Editing a nanobody against an iron-molybdenum cofactor biosynthesis domain

The target is a dinitrogenase iron-molybdenum cofactor biosynthesis domain-containing protein from unclassified Candidatus Aminicenantes, possibly just one domain of it. The site runs along a beta strand and extends onto neighboring strands, loops and helices.

Target sequence: MRICFPTETAEGLRATLYGHFGSAPFFTLADTDTDLVEVRDNRGRVHAHGACHPVGALDGLGVQAVVCGGMGLRALERLEEAGIEVYRSAATTVEEALREIQDKKAERLTAEGACAQHKACR

Starting nanobody (VHH): QVQLVESGGGLVQPRGSLRLSCAASGFTFSRYSMSWYRQAPGKEREMVSTILGTSNYKNYSDSVKGRFTISRDNAKNTVYLHMNSLKPEDTAVYYCNAQTISSDPWGQGTQVTVSS

Predicted structure:
Amino acid sequence: MRICFPTETAEGLRATLYGHFGSAPFFTLADTDTDLVEVRDNRGRVHAHGACHPVGALDGLGVQAVVCGGMGLRALERLEEAGIEVYRSAATTVEEALREIQDKKAERLTAEGACAQHKACR
Amino acid sequence: QVQLVESGGGLVQPRGSLRLSCAASGFTFSRYSMSWYRQAPGKEREMVSTILGTSNYKNYSDSVKGRFTISRDNAKNTVYLHMNSLKPEDTAVYYCNAQTISSDPWGQGTQVTVSS
């Protein structure tokens, strides 16, 4: 299972979770089938000429779940339409959030929990 | 399975230079971040530098910034650590690593000794 975490840094499992999916400078991808962690640099995509498609940043990466502190309703809808499960976590690091998912303690992010006010690419 | 083999360590005088190499196999090398760590006697292993697989992003610990340079050659499945201006406090066993969830694929490392 490939799980995507928006992160402030490129530190892998130790990286601090970024509060909002669409504007994260990095995505950290944990693959529970291969045991490998991949870090993708998203900084250029965030600054690309005011046009950003945060769900599109995951294209071709085979992501099956996203774990974040928050995201906009439109991003949530697009991820769910793509068959990607979205979880909310208050964890500080990827490692902590991954443990919550593996222990089945993480809760699905619902439309009620999604940010009602959409910020740029969030 | 991930396999990592470090080389290029040795004894060097202060202000000297060394280049460490890490040969990697068992995974799609070009996609994944590679890191160098070091462990001095009696201390915990610490991160030295990280390089991403899919961008030119590189990161360094404060203790080595400006002195060490990380690089990779994806055609050779190899990551390098170019160490300049070496100090006695750089004496340690150096390890390369790929980020994993649980398997912890450490090699034997390569010893770097900077004479005092």
């Amino acid at each position: 299972m490939r799980i995507c975490f928006p992160t402030e840094t490129a530190e892998g499992l130790r990286a601090t979770l970024y509060g909002h999916f669409g504007s994260a400078p990095f995505f950290t991808l944990a693959d529970t089938d291969t045991d490998l962690v991949e870090v993708r640099d998203n900084r250029g995509r965030v600054h690309a000429h005011g046009a950003c498609h945060p769900v599109g940043a995951l294209d071709g990466l085979g992501v099956q779940a996203v774990v974040c502190g928050g995201m906009g309703l439109r991003a949530l809808e697009r991820l769910e339409e793509a068959g990607i499960e979205v979880y909310r976590s208050a964890a500080t690091t990827v490692e902590e959030a991954l443990r919550e998912i593996q222990d089945k303690k993480a809760e699905r992010l619902t439309a009620e929990g999604a940010c009602a006010q959409h910020k740029a690419c969030r | 399975q991930v396999q990592l083999v470090e080389s290029g360590g040795g004894l060097v005088q202060p202000r000297g230079s060394l280049r460490l190499s890490c040969a990697a196999s068992g995974f799609t090398f070009s996609r994944y971040s590679m890191s160098w760590y070091r462990q001095a006697p009696g201390k915990e292993r610490e991160m030295v530098s990280t390089i991403l697989g899919t961008s030119n992003y590189k990161n360094y610990s404060d203790s080595v910034k400006g002195r060490f340079t990380i690089s990779r050659d994806n055609a050779k499945n190899t990551v390098y650590l170019h160490m300049n201006s070496l100090k006695p406090e750089d004496t340690a066993v150096y390890y390369c690593n790929a980020q994993t969830i649980s398997s912890d694929p450490w090699g034997q490392g390569t010893q770097v000794t900077v004479s005092s």

Numbering is sequential along each chain and follows no antibody scheme. The target strand from Asp35 to Asp41 mixes charged and hydrophobic side chains. Of the binder's three binding loops, CDR3 meets its Asp35 end, CDR1 its middle and CDR2 its Asp41 end. Every structure and binding effect described here is computed, not measured. Each candidate is made from the running best, initially the starting nanobody, and compared with it; edits carry forward only where stated.

Candidate 1. R31K/Q99A changes binder Arg31, which forms a salt bridge with target Glu38 near target Arg2, and binder Gln99, which rests against target Val37 and shares a backbone hydrogen bond with it. The modelled interaction gets much weaker. No reliable pose emerges, so the loss cannot be traced to a particular contact or to either edit.

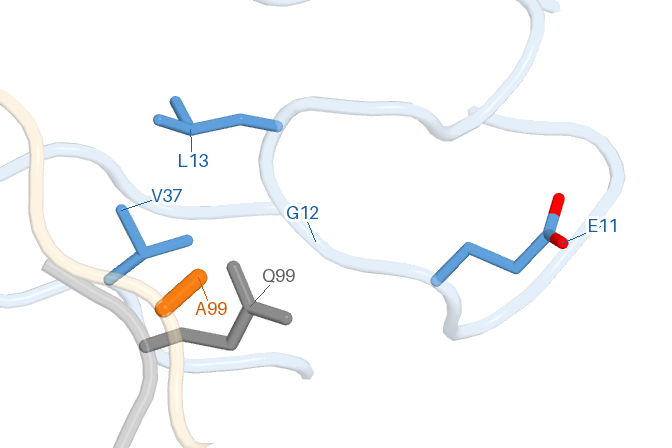
Q99A near target Glu11, Gly12, Leu13 and Val37, with the old side chain gray, the new one orange and target residues blue. The close-ups each come from a single predicted structure, whose polar contacts are dashed; the description keeps to bonds found in a majority of the models.

Candidate 2. Y32F/T54K replaces binder Tyr32, which lies across target Leu36, Val37 and Glu38, and binder Thr54, which touches target Arg40. This candidate is expected to be a weaker binder. Lys54 forms a salt bridge with target Glu38, but Phe32 keeps only target Leu36, and among other shifts binder Gln99 loses its backbone bond to target Val37. The new charge pair apparently cannot repay a disturbed fit along the strand.

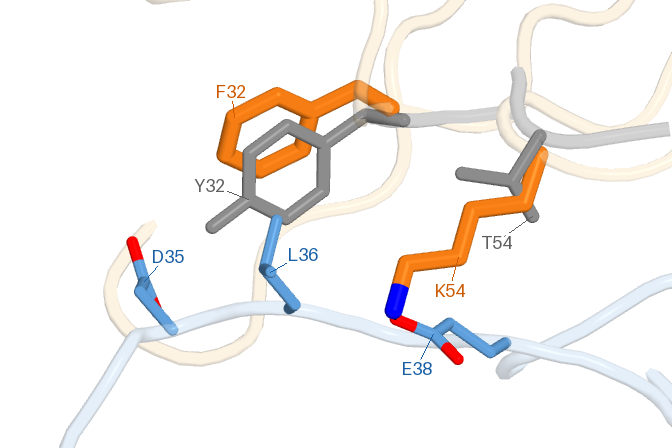
Y32F/T54K near target Asp35, Leu36 and Glu38, with the old binder laid onto the new pose.

Candidate 3. I101H alters binder Ile101 in CDR3, which nestles among target Ala30, Thr32, Asp35 and Leu98 and pairs its backbone with that of Asp35. The edit is computed to be highly unfavorable. The binder can no longer be placed with confidence; a flat, polar ring probably suits this partly hydrophobic pocket poorly.

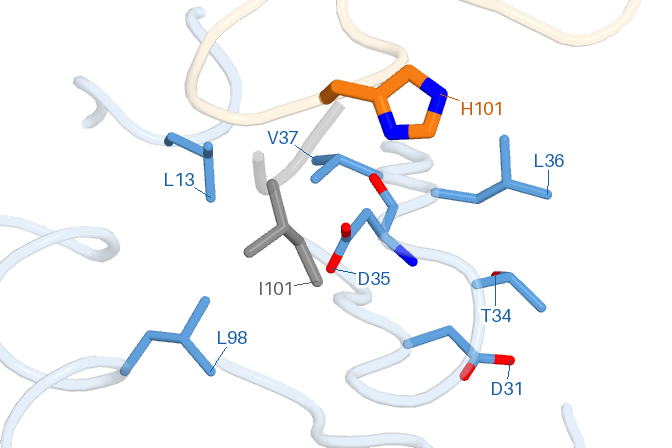
I101H with target Leu13, Asp35, Val37 and Leu98.

Candidate 4. T54V/S103P edits binder Thr54, next to target Arg40, and binder Ser103, whose backbone and side chain hydrogen-bond to target Asp35. The modelled interaction gets weaker. Val54 still touches Arg40, but Pro103 has no lasting contact, and binder Asp104 now sits near the like-charged Asp35. Proline cannot donate hydrogen bonds, which together with the repulsion may explain the loss, though neither edit is tested alone.

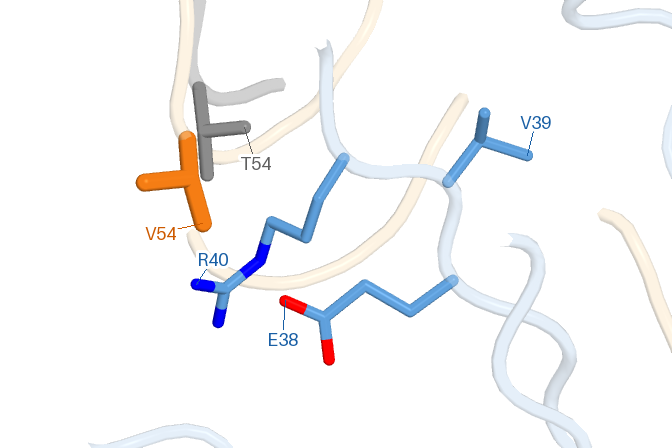
T54V beside target Glu38, Val39 and Arg40.

Candidate 5. Q99M/D104G changes binder Gln99, paired with target Val37, and binder Asp104, which has no steady partner. The result is expected to be a stronger binder and becomes the running best. Met99 keeps the backbone bond and spreads over target Glu11, Gly12, Val37 and Val39. Gly104 only grazes target Asp35, to which binder Ser103 no longer bonds. Broader packing and the removal of a negative charge near Asp35 could both contribute.

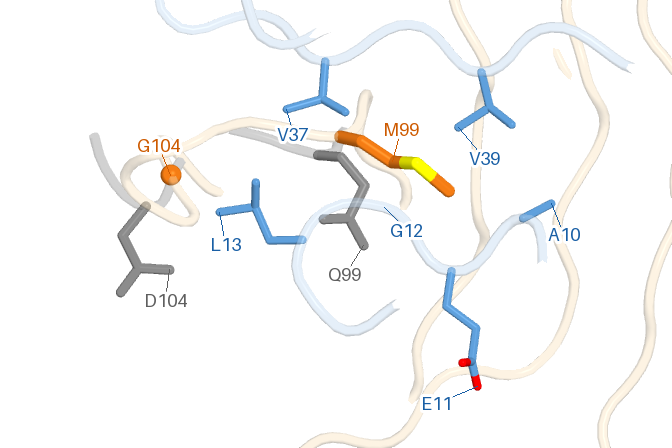
Q99M/D104G with target Glu11, Gly12, Val37 and Val39.

Candidate 6. T54S/N56D, in CDR2, replaces binder Thr54, against target Arg40, and binder Asn56, which makes no stable contact. The pair is computed to be favorable, and both edits carry forward. Ser54 stays against Arg40 and hydrogen-bonds to the backbone of target Val39 and Asp41, while Asp56 remains unengaged. Without threonine's methyl, the hydroxyl may reach the strand more easily, although an effect of Asp56 cannot be excluded.

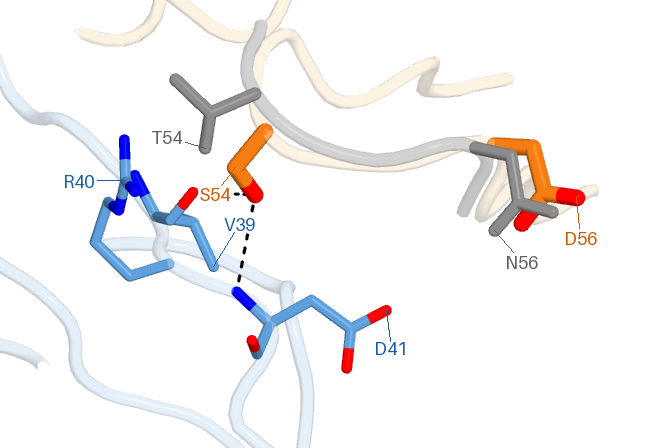
T54S/N56D beside target Val39, Arg40 and Asp41.

Candidate 7. Y57W enlarges binder Tyr57, which leans on target Ala10, Phe26 and Arg43. The modelled interaction is essentially unchanged, and tyrosine stays. Trp57 touches the same residues, suggesting that the extra ring area has little to add here.

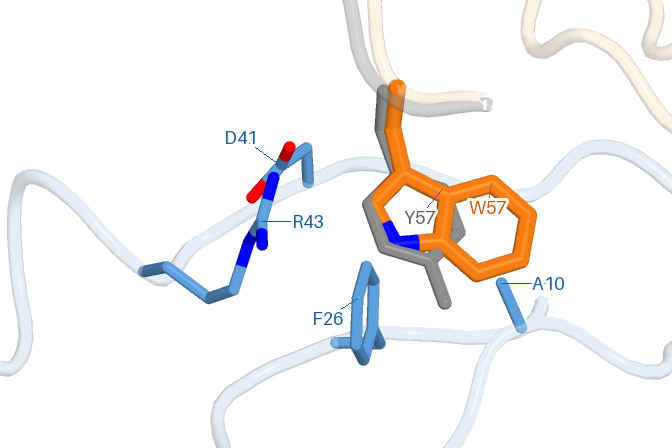
Y57W with target Ala10, Phe26, Asp41 and Arg43.

Candidate 8. I101N replaces binder Ile101, whose pocket now includes target Leu13 alongside Ala30, Thr32, Asp35 and Leu98. A much weaker binder is expected. Asn101 keeps the backbone pairing and adds a hydrogen bond to the backbone of target Asp31, but loses Leu13, Ala30 and Thr32, and other binder contacts loosen. The new polar bond seems a poor exchange for hydrophobic packing.

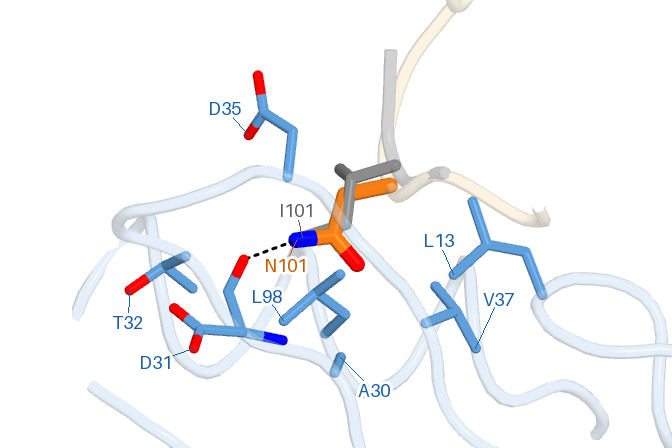
I101N among target Leu13, Ala30, Asp31, Thr32, Asp35 and Leu98.

Candidate 9. S33A removes the hydroxyl from binder Ser33 in CDR1, which just brushes target Val39. The modelled interaction gets stronger, and Ala33 joins the running best. It has no steady target contact, and binder Met99 stops touching Val39, so the contacts do not explain the gain.

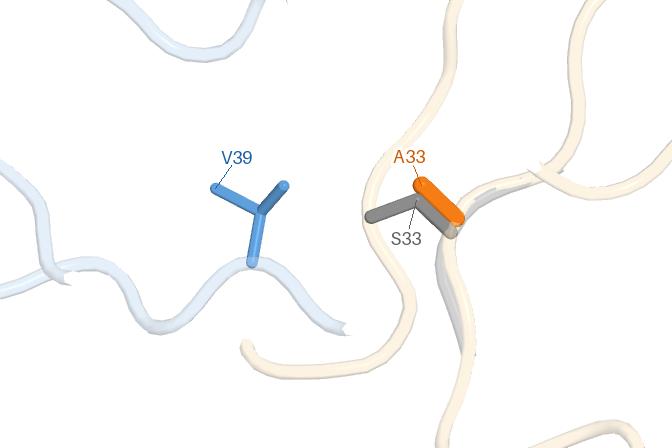
S33A near target Val39.

Candidate 10. D56W/T100E changes binder Asp56, which has no regular target partner, and binder Thr100, which sits against target Asp35. Together they are computed to be strongly unfavorable. No dependable pose is found. Glutamate beside Asp35 could be repelled, but the bulky tryptophan may also be responsible.

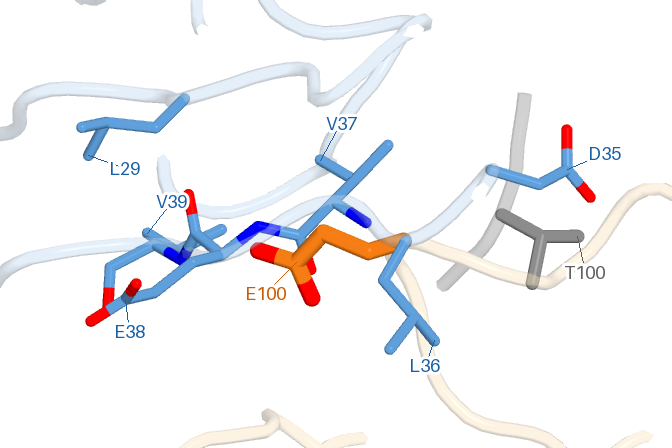
T100E near target Asp35, Leu36 and Val37, with the variant laid onto the earlier design's pose.

Candidate 11. L52D/Y57W edits binder Leu52, against target Phe26 and Val39, and binder Tyr57, against target Ala10, Phe26 and Arg43. The modelled interaction gets far weaker. Asp52 disengages, Trp57 keeps only Ala10, and binder Ser54 and Ser55 lose contacts. Since Y57W alone is neutral in candidate 7, the likelier cause is placing a charge against a hydrophobic patch.

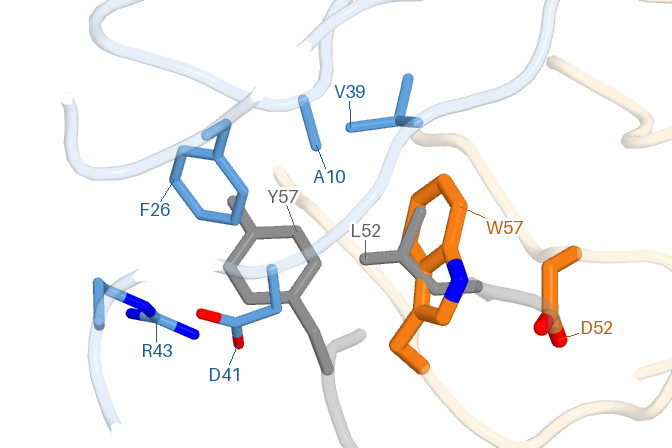
L52D/Y57W with target Ala10, Phe26, Val39 and Arg43.

Candidate 12. S55Y/T100V replaces binder Ser55, which touches and hydrogen-bonds to target Asp41, and binder Thr100, beside target Asp35. This candidate is expected to be a far weaker binder. Tyr55 touches Asp41 without the hydrogen bond, and Val100 only skims the target. Each edit removes a small hydroxyl side chain from beside an aspartate, so either could matter.

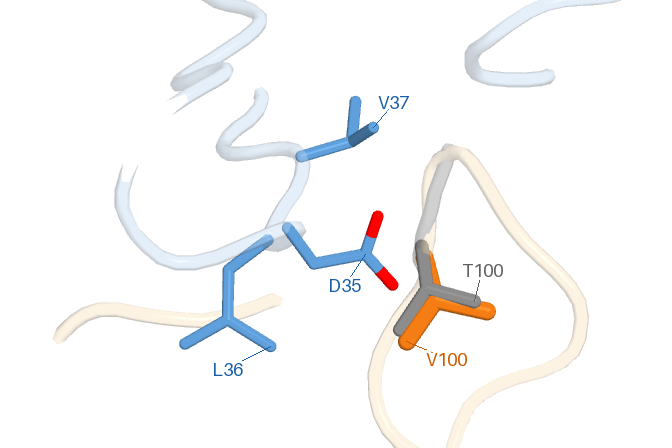
T100V beside target Asp35, Leu36 and Val37.

Candidate 13. Y32I/S102N alters binder Tyr32, spanning target Leu36 to Glu38, and binder Ser102, hydrogen-bonded to target Asp35. The combination is computed to be unfavorable. Asn102 preserves the bonding, whereas Ile32 reaches only Leu36. Reduced coverage of the strand is a plausible cause, though the edits are not separated.

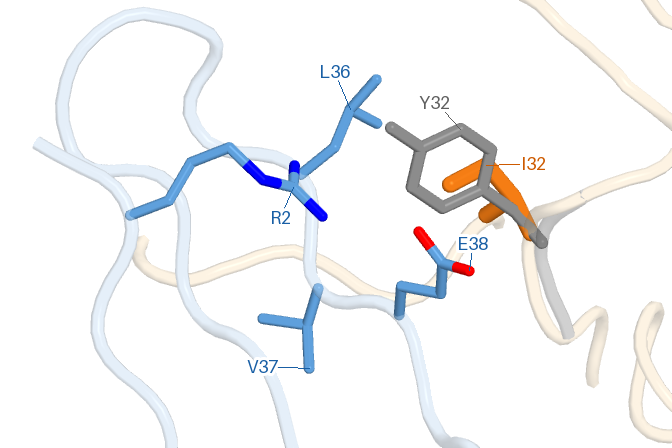
Y32I with target Arg2, Leu36, Val37 and Glu38.

Candidate 14. R31Y replaces binder Arg31, which lies against target Glu38 in a salt bridge, close to the like-charged target Arg2. The modelled interaction gets much weaker. Tyr31 hardly reaches Glu38. This single edit suggests that the salt bridge and its packing are worth more than any relief from repulsion by Arg2.

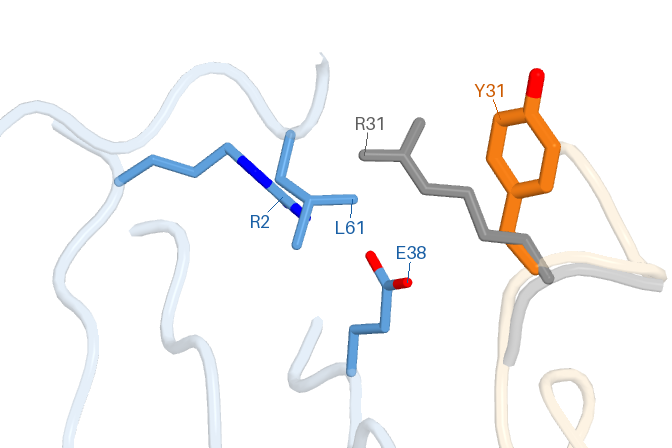
R31Y near target Arg2, Glu38 and Leu61.

Candidate 15. S54T/K58T changes binder Ser54, bonded to the backbone of target Val39 and Asp41, and binder Lys58, which has no steady contact. Predicted binding is about the same, and the running best stands. Thr54 touches target Arg40 but lacks those bonds, and Thr58 is unengaged. Either the bonds matter less than candidate 6 suggests, or something compensates, perhaps K58T or binder Met99 regaining Val39.

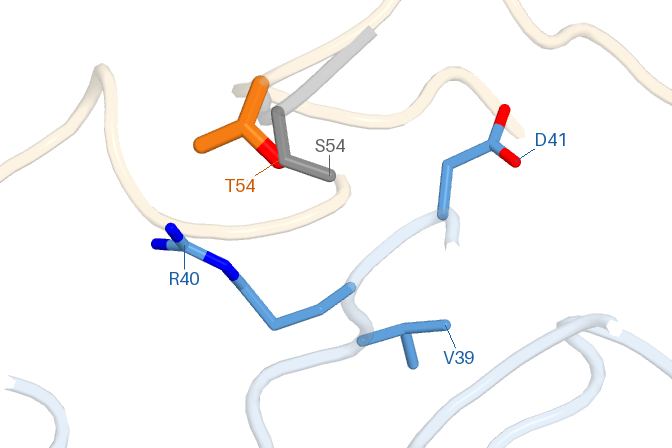
S54T beside target Val39, Arg40 and Asp41.

Candidate 16. Y32S/M99L edits binder Tyr32, over target Leu36 to Glu38, and binder Met99, against target Glu11, Gly12 and Val37. The pair is computed to be very unfavorable. Ser32 loses touch with the target, Leu99 holds only Val37, and binder Phe27 leaves Leu36. Both replacements are shorter and probably leave part of the site uncovered.

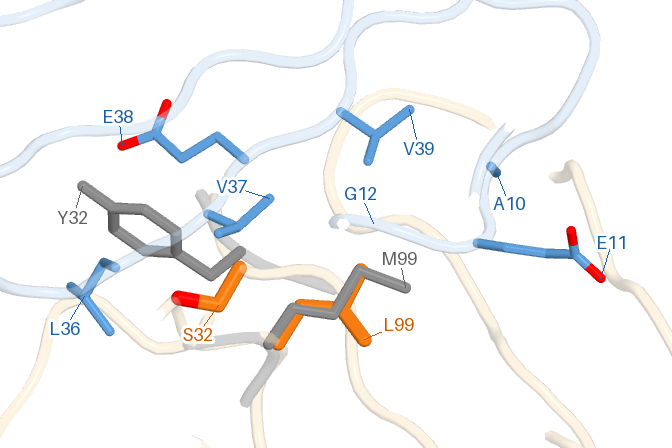
Y32S/M99L with target Glu11, Gly12, Leu36, Val37 and Glu38.

Candidate 17. S55A/I101L changes binder Ser55, the partner of target Asp41, and binder Ile101, in the pocket by target Ala30 and Leu98. The result is expected to be a much weaker binder. Ala55 lets go of Asp41, while Leu101 remains in the pocket but trades Ala30 for target Val37. The missing hydroxyl, the altered branching or both may be responsible.

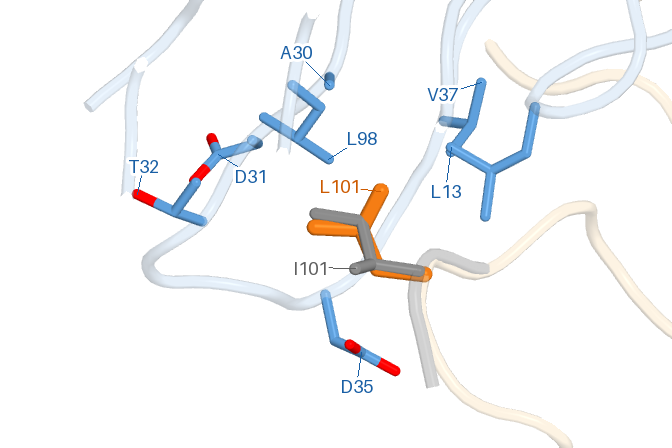
I101L among target Leu13, Ala30, Thr32, Val37 and Leu98.

Candidate 18. Y57H/S102F replaces binder Tyr57, on target Ala10, Phe26 and Arg43, and binder Ser102, bonded through backbone and side chain to target Asp35. The modelled interaction gets far weaker. His57 gains a hydrogen bond to Arg43 but loses Ala10, and Phe102 rests on Asp35 with only its backbone still bonded. A smaller ring at 57 and a nonpolar group against a carboxylate could each be costly.

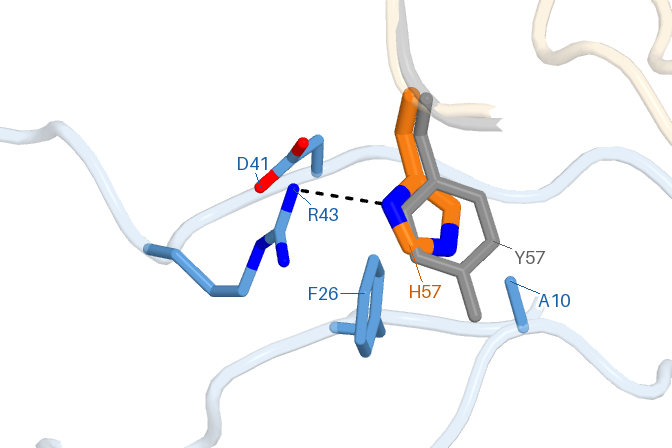
Y57H with target Ala10, Phe26, Asp41 and Arg43.

Candidate 19. S54K/I101H alters binder Ser54, alongside target Val39 to Asp41, and binder Ile101, in the pocket by target Leu13 and Leu98. These edits are computed to be highly unfavorable. The pose is too uncertain to interpret. I101H alone has a similar effect in candidate 3, so it may suffice, leaving lysine's share unknown.

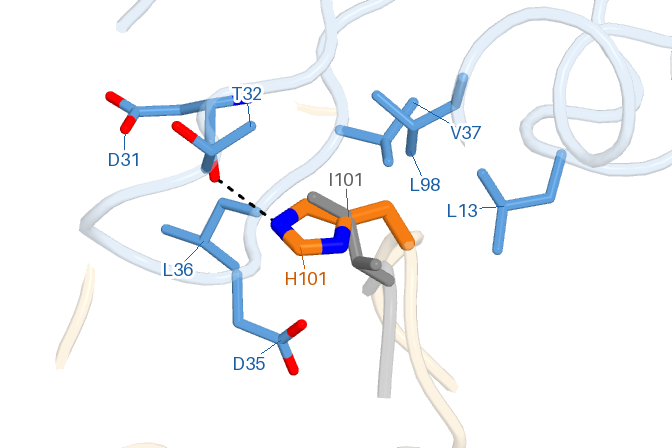
I101H near target Leu13, Thr32, Asp35 and Leu98.

The best design overall is candidate 9, which carries S33A/T54S/N56D/Q99M/D104G. It is expected to be a much stronger binder than the starting nanobody, and its interface is predicted with confidence.

Final sequence: QVQLVESGGGLVQPRGSLRLSCAASGFTFSRYAMSWYRQAPGKEREMVSTILGSSDYKNYSDSVKGRFTISRDNAKNTVYLHMNSLKPEDTAVYYCNAMTISSGPWGQGTQVTVSS

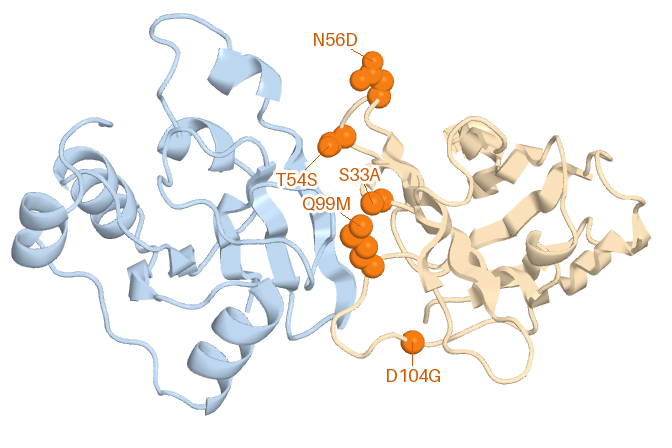
The whole final complex, with the target pale blue, the binder pale orange and side chains that differ from the start as orange spheres.

The predictions favor a binder that follows the target strand from Asp35 to Asp41, bonding to its backbone and covering the hydrophobic patches beside it. In CDR3, binder positions 99 and 101 pair with the backbone of target Val37 and Asp35, respectively. Isoleucine is preferred at 101, where it fills the pocket by target Leu13, Ala30 and Leu98. Paired edits support methionine at 99, long enough to reach target Glu11 and Gly12, together with glycine at 104. Binder Thr100 and Ser102 give target Asp35 small, polar neighbors.

In CDR1, the predictions favor Arg31 for its salt bridge with target Glu38, Tyr32 for its reach across the strand, and Ala33 for reasons the contacts do not reveal. In CDR2, they favor hydrophobic Leu52 by target Phe26 and Val39, and tyrosine or tryptophan at 57. Small hydroxyl side chains appear to suit binder positions 54 and 55, although that evidence comes only from paired edits.

The clearest things to avoid, according to the predictions, are polar residues at binder position 101 and loss of the arginine at 31. Less certainly, they also disfavor negative charges at 52 or 100, smaller side chains at 32, and edits that cost binder Ser55 or Ser102 the side-chain hydrogen bond to a target aspartate. A new hydrogen bond or salt bridge is no assurance of a predicted gain when existing packing is lost along the way.